The nanobody covered a largely helical surface of a phage tail assembly protein, made up of aliphatic and aromatic side chains mixed with charged ones, together with a loop at the protein's C-terminus. Structures and outcomes alike were computed rather than measured, so every statement about binding is a prediction.

Target sequence: MTTNTEKKIPTWLTLTDEGVTITLRYPTELNHVKTDKVVMRAPTVRDVRAAGAVSGGDAEKRELQLFSSLTEIPPGDLEGLKVVDYSRVQDGYFRMVEESEL

Starting nanobody sequence: QVQLVESGGGLVQAGGSLRLSCAASGFISDNGIMAWYRQAPGKEREWVAAILVAIELTKYADSVKGRFTISRDNAKNTVYLQMNSLKPEDTAVYYCYVKDDGKYWGQGTQVTVSA

Predicted structure:
Amino acid sequence: MTTNTEKKIPTWLTLTDEGVTITLRYPTELNHVKTDKVVMRAPTVRDVRAAGAVSGGDAEKRELQLFSSLTEIPPGDLEGLKVVDYSRVQDGYFRMVEESEL
Amino acid sequence: QVQLVESGGGLVQAGGSLRLSCAASGFISDNGIMAWYRQAPGKEREWVAAILVAIELTKYADSVKGRFTISRDNAKNTVYLQMNSLKPEDTAVYYCYVKDDGKYWGQGTQVTVSA
């Protein structure tokens, strides 16, 4: 069942067997390096549980911890992304956990 | 096994609001996804909104962005769809959906938006 008008992969997203690569609209300093791409590995059940254990029930904190683990980018650097780029990271994560159902 | 019970549908005038609820029985893991779909007469069932259980990240179909809000009450194991600024085009049977160890559908609740 199609969940939007088109099931096209955006030009800024590359799907791999191990995860996704997200191209940033606004290259920025991540891990002290100016970066235009974020590599995010597919989450395991352990990854999700570990983020839950440290977040104290705070969903936004859990998300940042999880994304930090999957990208190897500190939470503070992730918070420094422009909104459009953070939204790209979120969409990349969604596509990995839903595959193509959304 | 997860069973889903929707409520909150009804008849409303264009521009009005409705809040749909879906109570889930059974366990939904942190890897679970809860969503709303809808099906208008003669059309294919289409996705409306989703929420990831673990991180509560939400996503919406373009046709409902800014008008609909999906949310979840962890204590009640319930997902909601707040529908504002309703249009006749939103008329459909709305289905609650959960993806976890399997795929589970509710029975649906009718939403009718009159001009």

Residues were numbered sequentially along each chain, without an antibody numbering scheme. In the starting design, CDR2 supplied much of the interface. Binder L52 lay against target Y93, F94 and V97, binder I55 against target R62, E63, F67 and Y93, and binder A50, L57 and K59 also met target F94. In CDR1, I33 touched target V97 and E98, while K99 and K103 of CDR3 formed salt bridges with target E98 and E101, respectively. Framework W47 rested on target L102. Each step introduced substitutions into the best design so far, termed the template, and was judged against it.

In step 1, I55T+Y97T ranked lower than the starting design. Binder I55 had been lodged among target R62, E63, F67 and Y93, whereas Y97 in CDR3 only grazed target E101. The variant could not be placed reliably on the target. A smaller, more polar threonine probably filled the site at 55 less well, although the two substitutions were not separated.

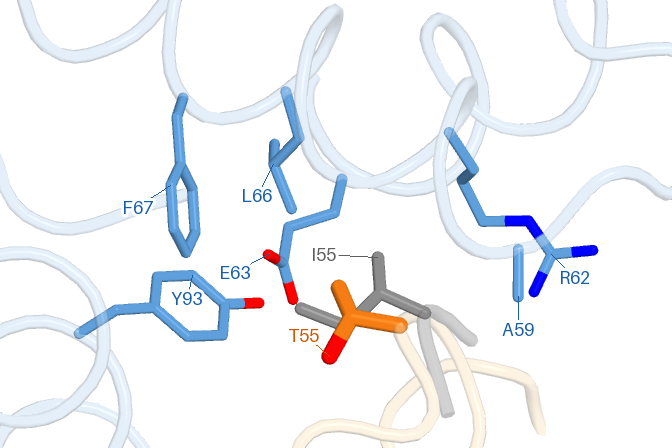
Binder I55T near target R62, E63, F67 and Y93, with the old side chain in gray, the new one in orange and target residues in blue. In every panel, a dashed line is a polar contact in that particular model; the discussion ignores those that don't recur across predictions.

Step 2, N31L, produced a large predicted gain. The CDR1 asparagine had made only marginal contact with target V45 and V48, and leucine packed against both. Covering these valines with a nonpolar side chain was the likely benefit, and it evidently outweighed the loss of a backbone hydrogen bond from binder A54 to target R62. This variant became the template.

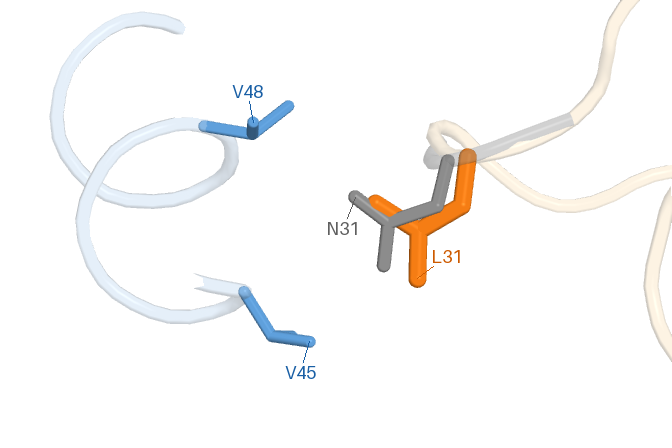
Binder N31L beside target V45 and V48.

D30E+L57W, in step 3, ranked far lower. Binder D30 in CDR1 had formed a salt bridge with target R62, and L57 in CDR2 had rested on target Q90 and F94. No dependable binding geometry emerged afterwards. Glutamate kept the charge but extended its reach, and tryptophan added considerable bulk, so either could have disturbed the fit.

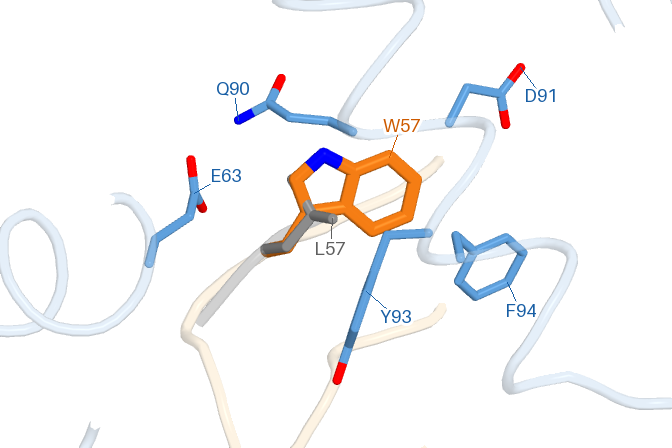
Binder L57W with target E63, Q90, D91, Y93 and F94.

Step 4 combined A54P+K103R and was predicted to be very harmful. Both positions were peripheral in this template: binder A54 brushed target V48, A59 and R62, and binder K103 brushed target S100 and E101. Such light contacts did not explain why the variant lacked a well-defined pose. Proline, which restricts the backbone, may have distorted CDR2, but the arginine could not be excluded.

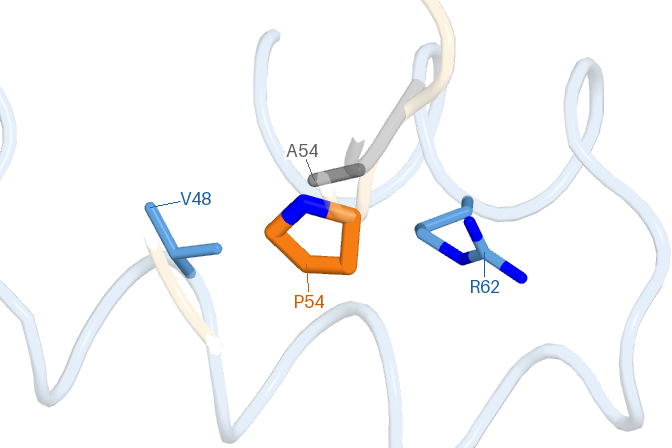
Binder A54P near target V48 and R62.

In step 5, M34E+E56L ranked higher and was carried forward. Binder position 34 in CDR1 made no persistent target contact as either residue. At 56 in CDR2, leucine lay against target A59 as glutamate had, plausibly offering a better partner for the alanine's methyl group. Binder D30 also acquired a salt bridge with target R49. The gain could not be assigned to either substitution alone.

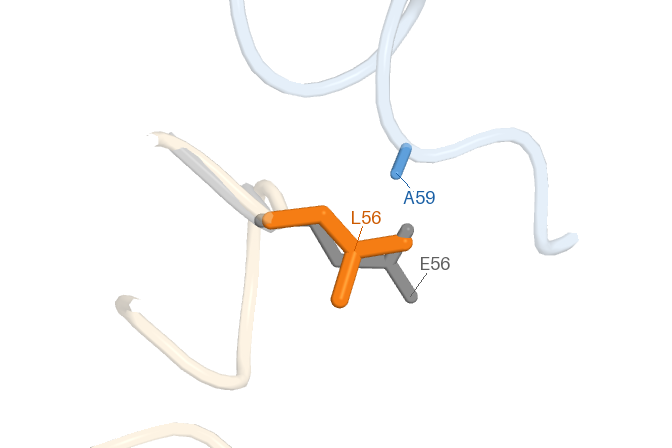
Binder E56L next to target A59.

A large predicted loss followed D30Q+T58W in step 6. Binder D30 had paired with target R49 and R62, while T58 in CDR2 scarcely reached target F94. The variant's position on the target was uncertain. Neutral glutamine could not preserve the salt bridges, which offered one explanation, and the bulk of tryptophan at 58 offered another.

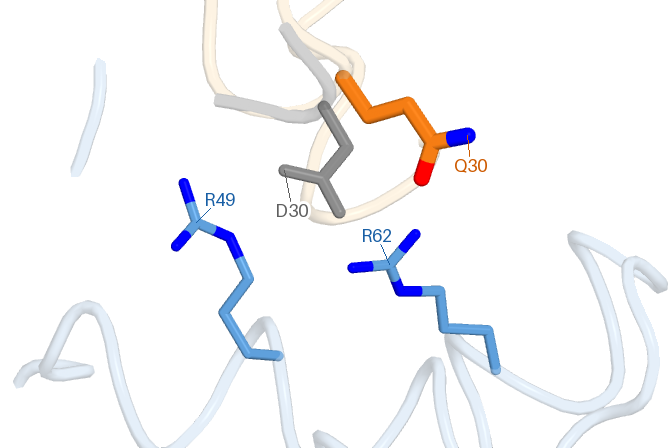
Binder D30Q with target R49 and R62, the variant superimposed on the template's pose.

Step 7, L52Y+A54P, also ranked far lower. Binder L52 had sat against target Y93, F94 and V97, and A54 now leaned on target R62, but the variant yielded no credible complex. Tyrosine may have been too large for the space that leucine occupied. Because A54P had also been present in step 4, the proline was an equally plausible cause.

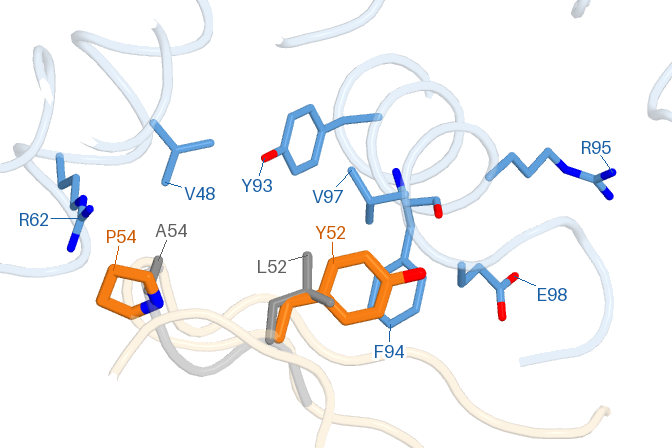
Binder L52Y+A54P overlaid on the template's pose, with target V48, R62, Y93, F94 and V97.

L52Q alone, in step 8, was predicted to be strongly harmful. Glutamine retained contact with target F94 but gave up Y93 and V97, and binder W47 no longer packed against target L102. Since glutamine is similar to leucine in size, the result suggested that this hydrophobic patch was poorly suited to a polar amide.

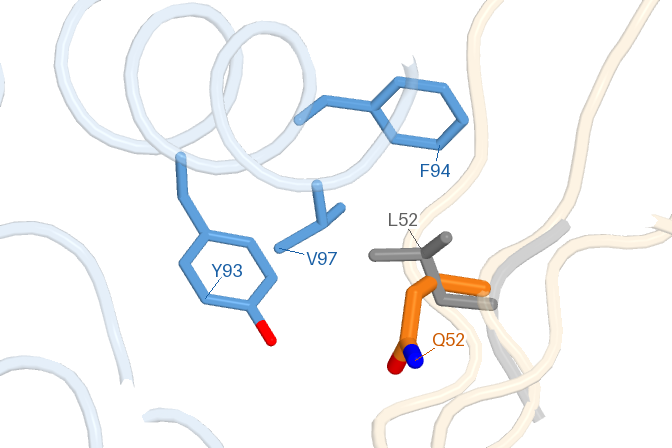
Binder L52Q facing target Y93, F94 and V97.

Step 9 introduced L56Y and gave a large predicted loss. Both leucine and tyrosine touched target A59, so the contacts did not account for the difference. A rigid aromatic ring with a polar tip may simply have been harder to accommodate at this part of CDR2.

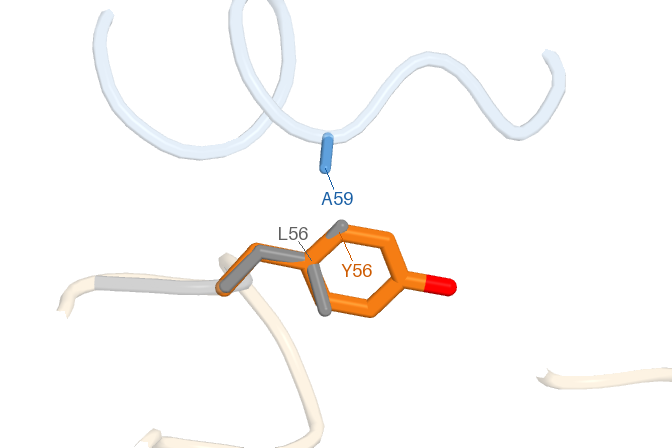
Binder L56Y beside target A59.

With L31G in step 10, the design ranked far below the template. Glycine removed the side chain that had covered target V45 and V48, and the nanobody no longer adopted a trustworthy pose. Together with step 2, this pointed to the value of nonpolar packing at binder position 31, although added flexibility in CDR1 may also have contributed.

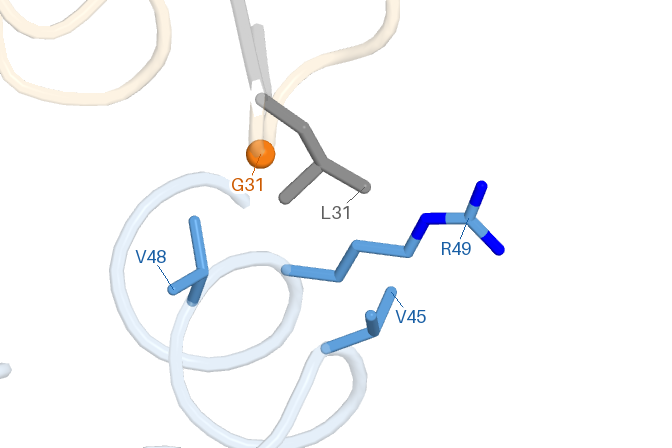
Binder L31G with target V45, V48 and R49.

Step 11, I55W, was predicted to be very harmful. Isoleucine had fitted between target R62, E63, F67 and Y93, whereas the tryptophan variant could not be positioned with confidence. The site probably had too little room for an indole ring. Taken with the less clear-cut threonine result in step 1, this suggested a preference for a medium-sized hydrophobic residue.

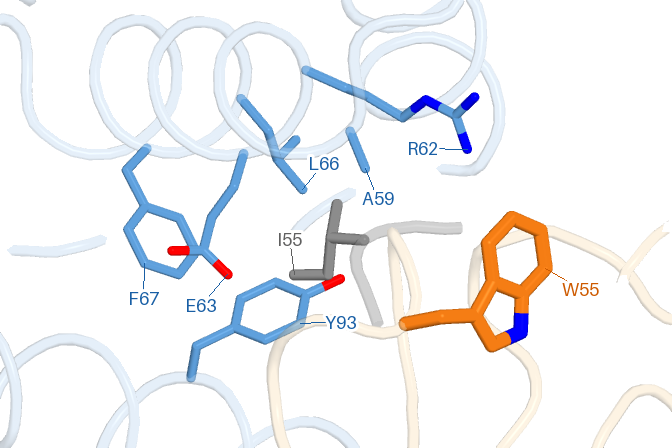
Binder I55W among target A59, R62, E63, L66, F67 and Y93.

In step 12, L52A+Y97F ranked far lower, and its binding geometry was unresolved. Binder Y97 had no consistent target contact in this template, while L52 engaged target Y93, F94 and V97. Shortening the leucine to a methyl group was therefore the likelier cause, though it was not tested separately.

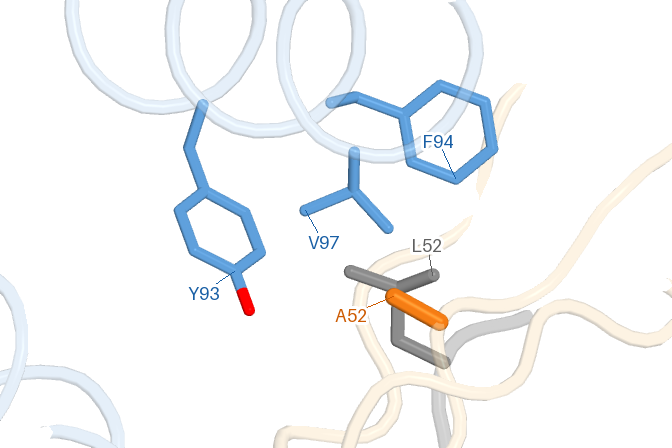
Binder L52A opposite target Y93, F94 and V97.

D30T+T58I brought a large predicted loss in step 13, again without a reliable pose. Threonine lacked the charge with which binder D30 had engaged target R49 and R62, and isoleucine replaced a residue that only skimmed target F94. The result was consistent with a role for the aspartate, but position 58 had changed alongside it, as in step 6.

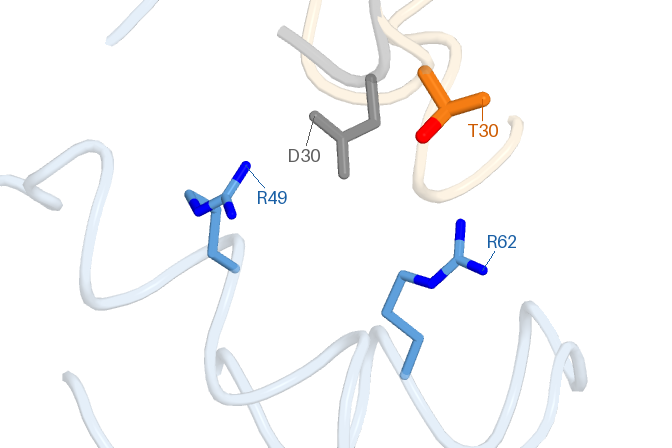
Binder D30T near target R49 and R62.

Step 14, E34M+L56G, ranked lower. The restored methionine at binder position 34 still had no stable contact with the target, and glycine at 56 gave up the contact with target A59. Binder D30 lost its salt bridge to target R49 and its packing against R62, although binder A54 regained its backbone hydrogen bond to R62. Both positions from step 5 had changed again, leaving their individual contributions unknown.

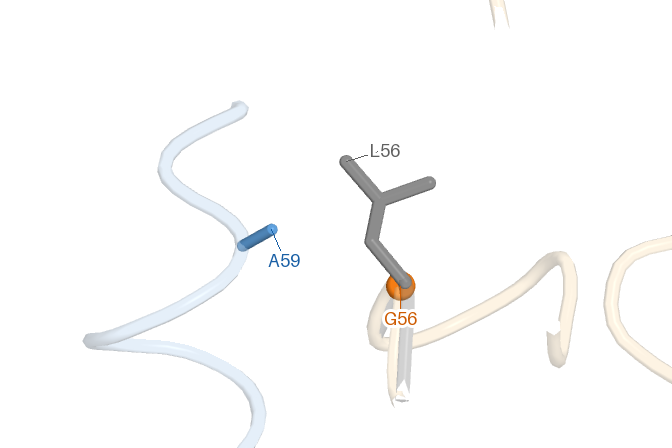
Binder L56G with target A59.

A54D, in step 15, was predicted to be harmful. Aspartate lay against target R62 as alanine had, without forming a salt bridge, and binder D30 ceased to pack against that arginine. A second acidic residue near R62 may have disturbed the existing arrangement while adding little attraction of its own.

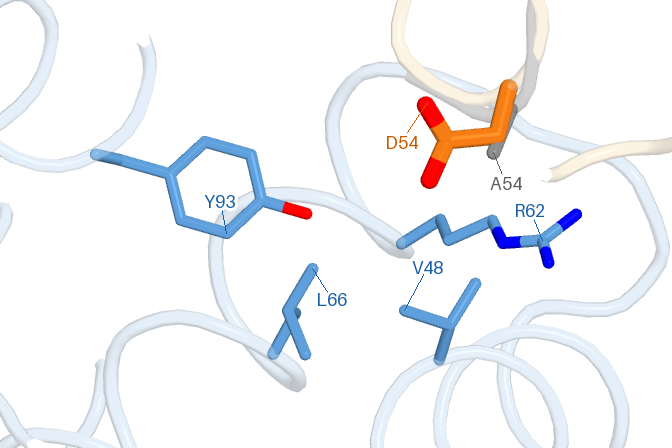
Binder A54D with target V48, R62, L66 and Y93.

Step 16 paired I33L+L52V and resulted in a predicted loss. Binder I33 had only lightly touched target V97, E98 and L102 in this template, and leucine made fuller contact with L102. Binder K99 also picked up target E99. Valine at 52, however, kept only target F94, and its failure to reach Y93 and V97 probably outweighed these additions.

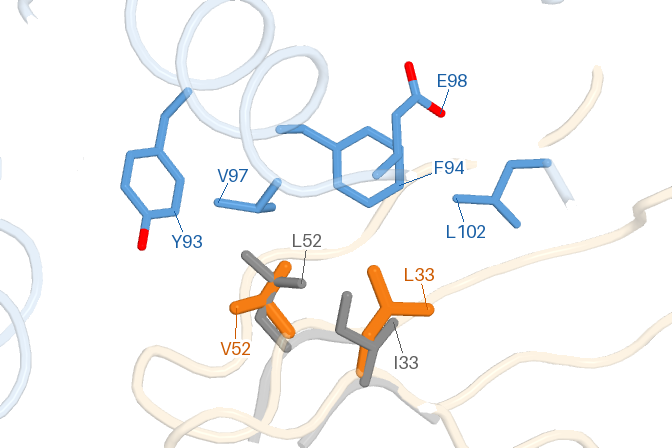
Binder I33L+L52V with target Y93, F94, V97, E98 and L102.

In step 17, G32A+I33L was predicted to be helpful, and the variant became the template. With binder L52 intact, L33 packed against target E98, replacing the glancing contacts of isoleucine. Binder position 32 had no lasting target contact before or after, but alanine may have steadied CDR1 by limiting backbone freedom. Neither substitution was tested alone, so the gain belonged to the pair.

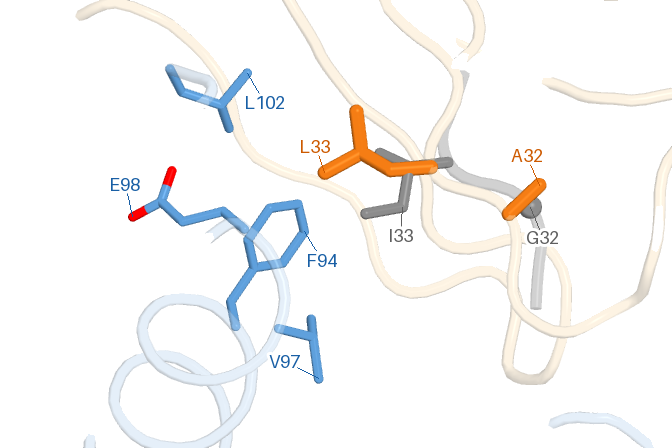
Binder G32A+I33L near target F94, V97, E98 and L102.

A50I+L52I ranked far lower in step 18. Binder A50 had contacted target F94 and L102, and L52 had contacted target Y93, F94 and V97, but each isoleucine retained only F94. The salt bridge from binder K59 to target E98 and the hydrogen bond from binder Y97 to target E101 also disappeared. Extra bulk at 50, branching closer to the backbone at 52, or both may have kept CDR2 from seating fully.

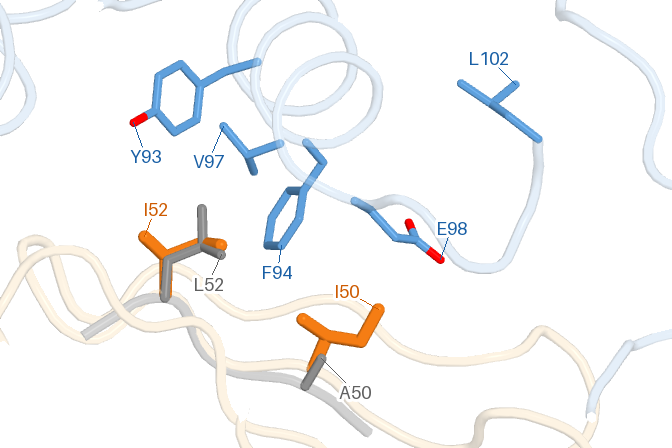
Binder A50I+L52I with target Y93, F94, V97, E98 and L102.

Step 19, Y97R, was predicted to be harmless, ranking about level with the template, which was retained. The hydrogen bond from this CDR3 tyrosine to target E101 was replaced by a salt bridge to the same residue. Either polar interaction appeared adequate, perhaps because a charge pair near the end of the target chain would be screened by water.

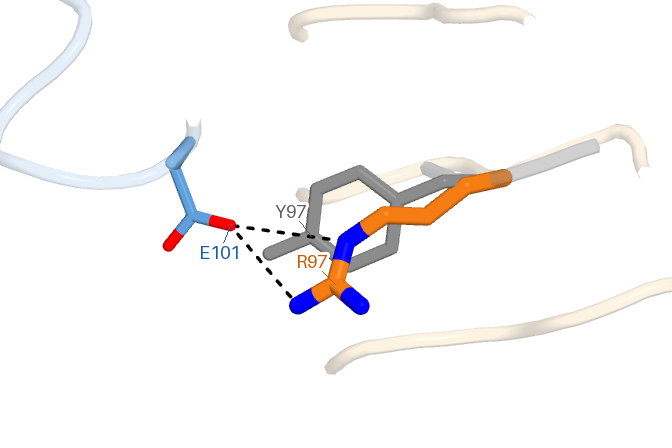
Binder Y97R beside target E101.

The best design was the template established in step 17. It carried N31L+G32A+I33L+M34E+E56L, ranked far higher than the starting nanobody and had a confidently predicted interface.

Final nanobody sequence: QVQLVESGGGLVQAGGSLRLSCAASGFISDLALEAWYRQAPGKEREWVAAILVAILLTKYADSVKGRFTISRDNAKNTVYLQMNSLKPEDTAVYYCYVKDDGKYWGQGTQVTVSA

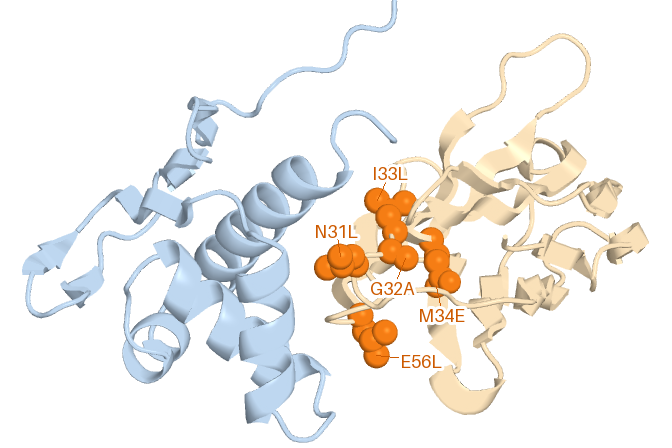
The whole final complex, with the target in pale blue, the binder in pale orange and side chains that differ from the start as orange spheres.

Overall, the predictions favored medium-sized aliphatic side chains matched closely to the target's helical surface. Single substitutions gave the clearest support to binder L31 on target V45 and V48, binder L52 on target Y93, F94 and V97, and binder I55 among target R62, E63, F67 and Y93. Leucine at binder position 56 was also preferred to tyrosine against target A59. Binder A50, L57 and K59 completed the packing around target F94, and binder W47 covered target L102. Binder A32, L33 and E34 were supported only as members of pairs.

Around this core, the favored design placed binder D30 against target R62, binder K59 against target E98, and binder Y37, Y97 and K103 in polar contact with target E101, with arginine an acceptable alternative at 97. The predictions argued against glycine or asparagine at binder position 31, large aromatics at 55 or 56, aspartate at 54, and glutamine at 52, where every other replacement tried also belonged to a lower-ranked design. Less certainly, because the evidence came from paired substitutions, they favored keeping D30 and avoiding proline at 54 or added bulk at 50, 57 and 58.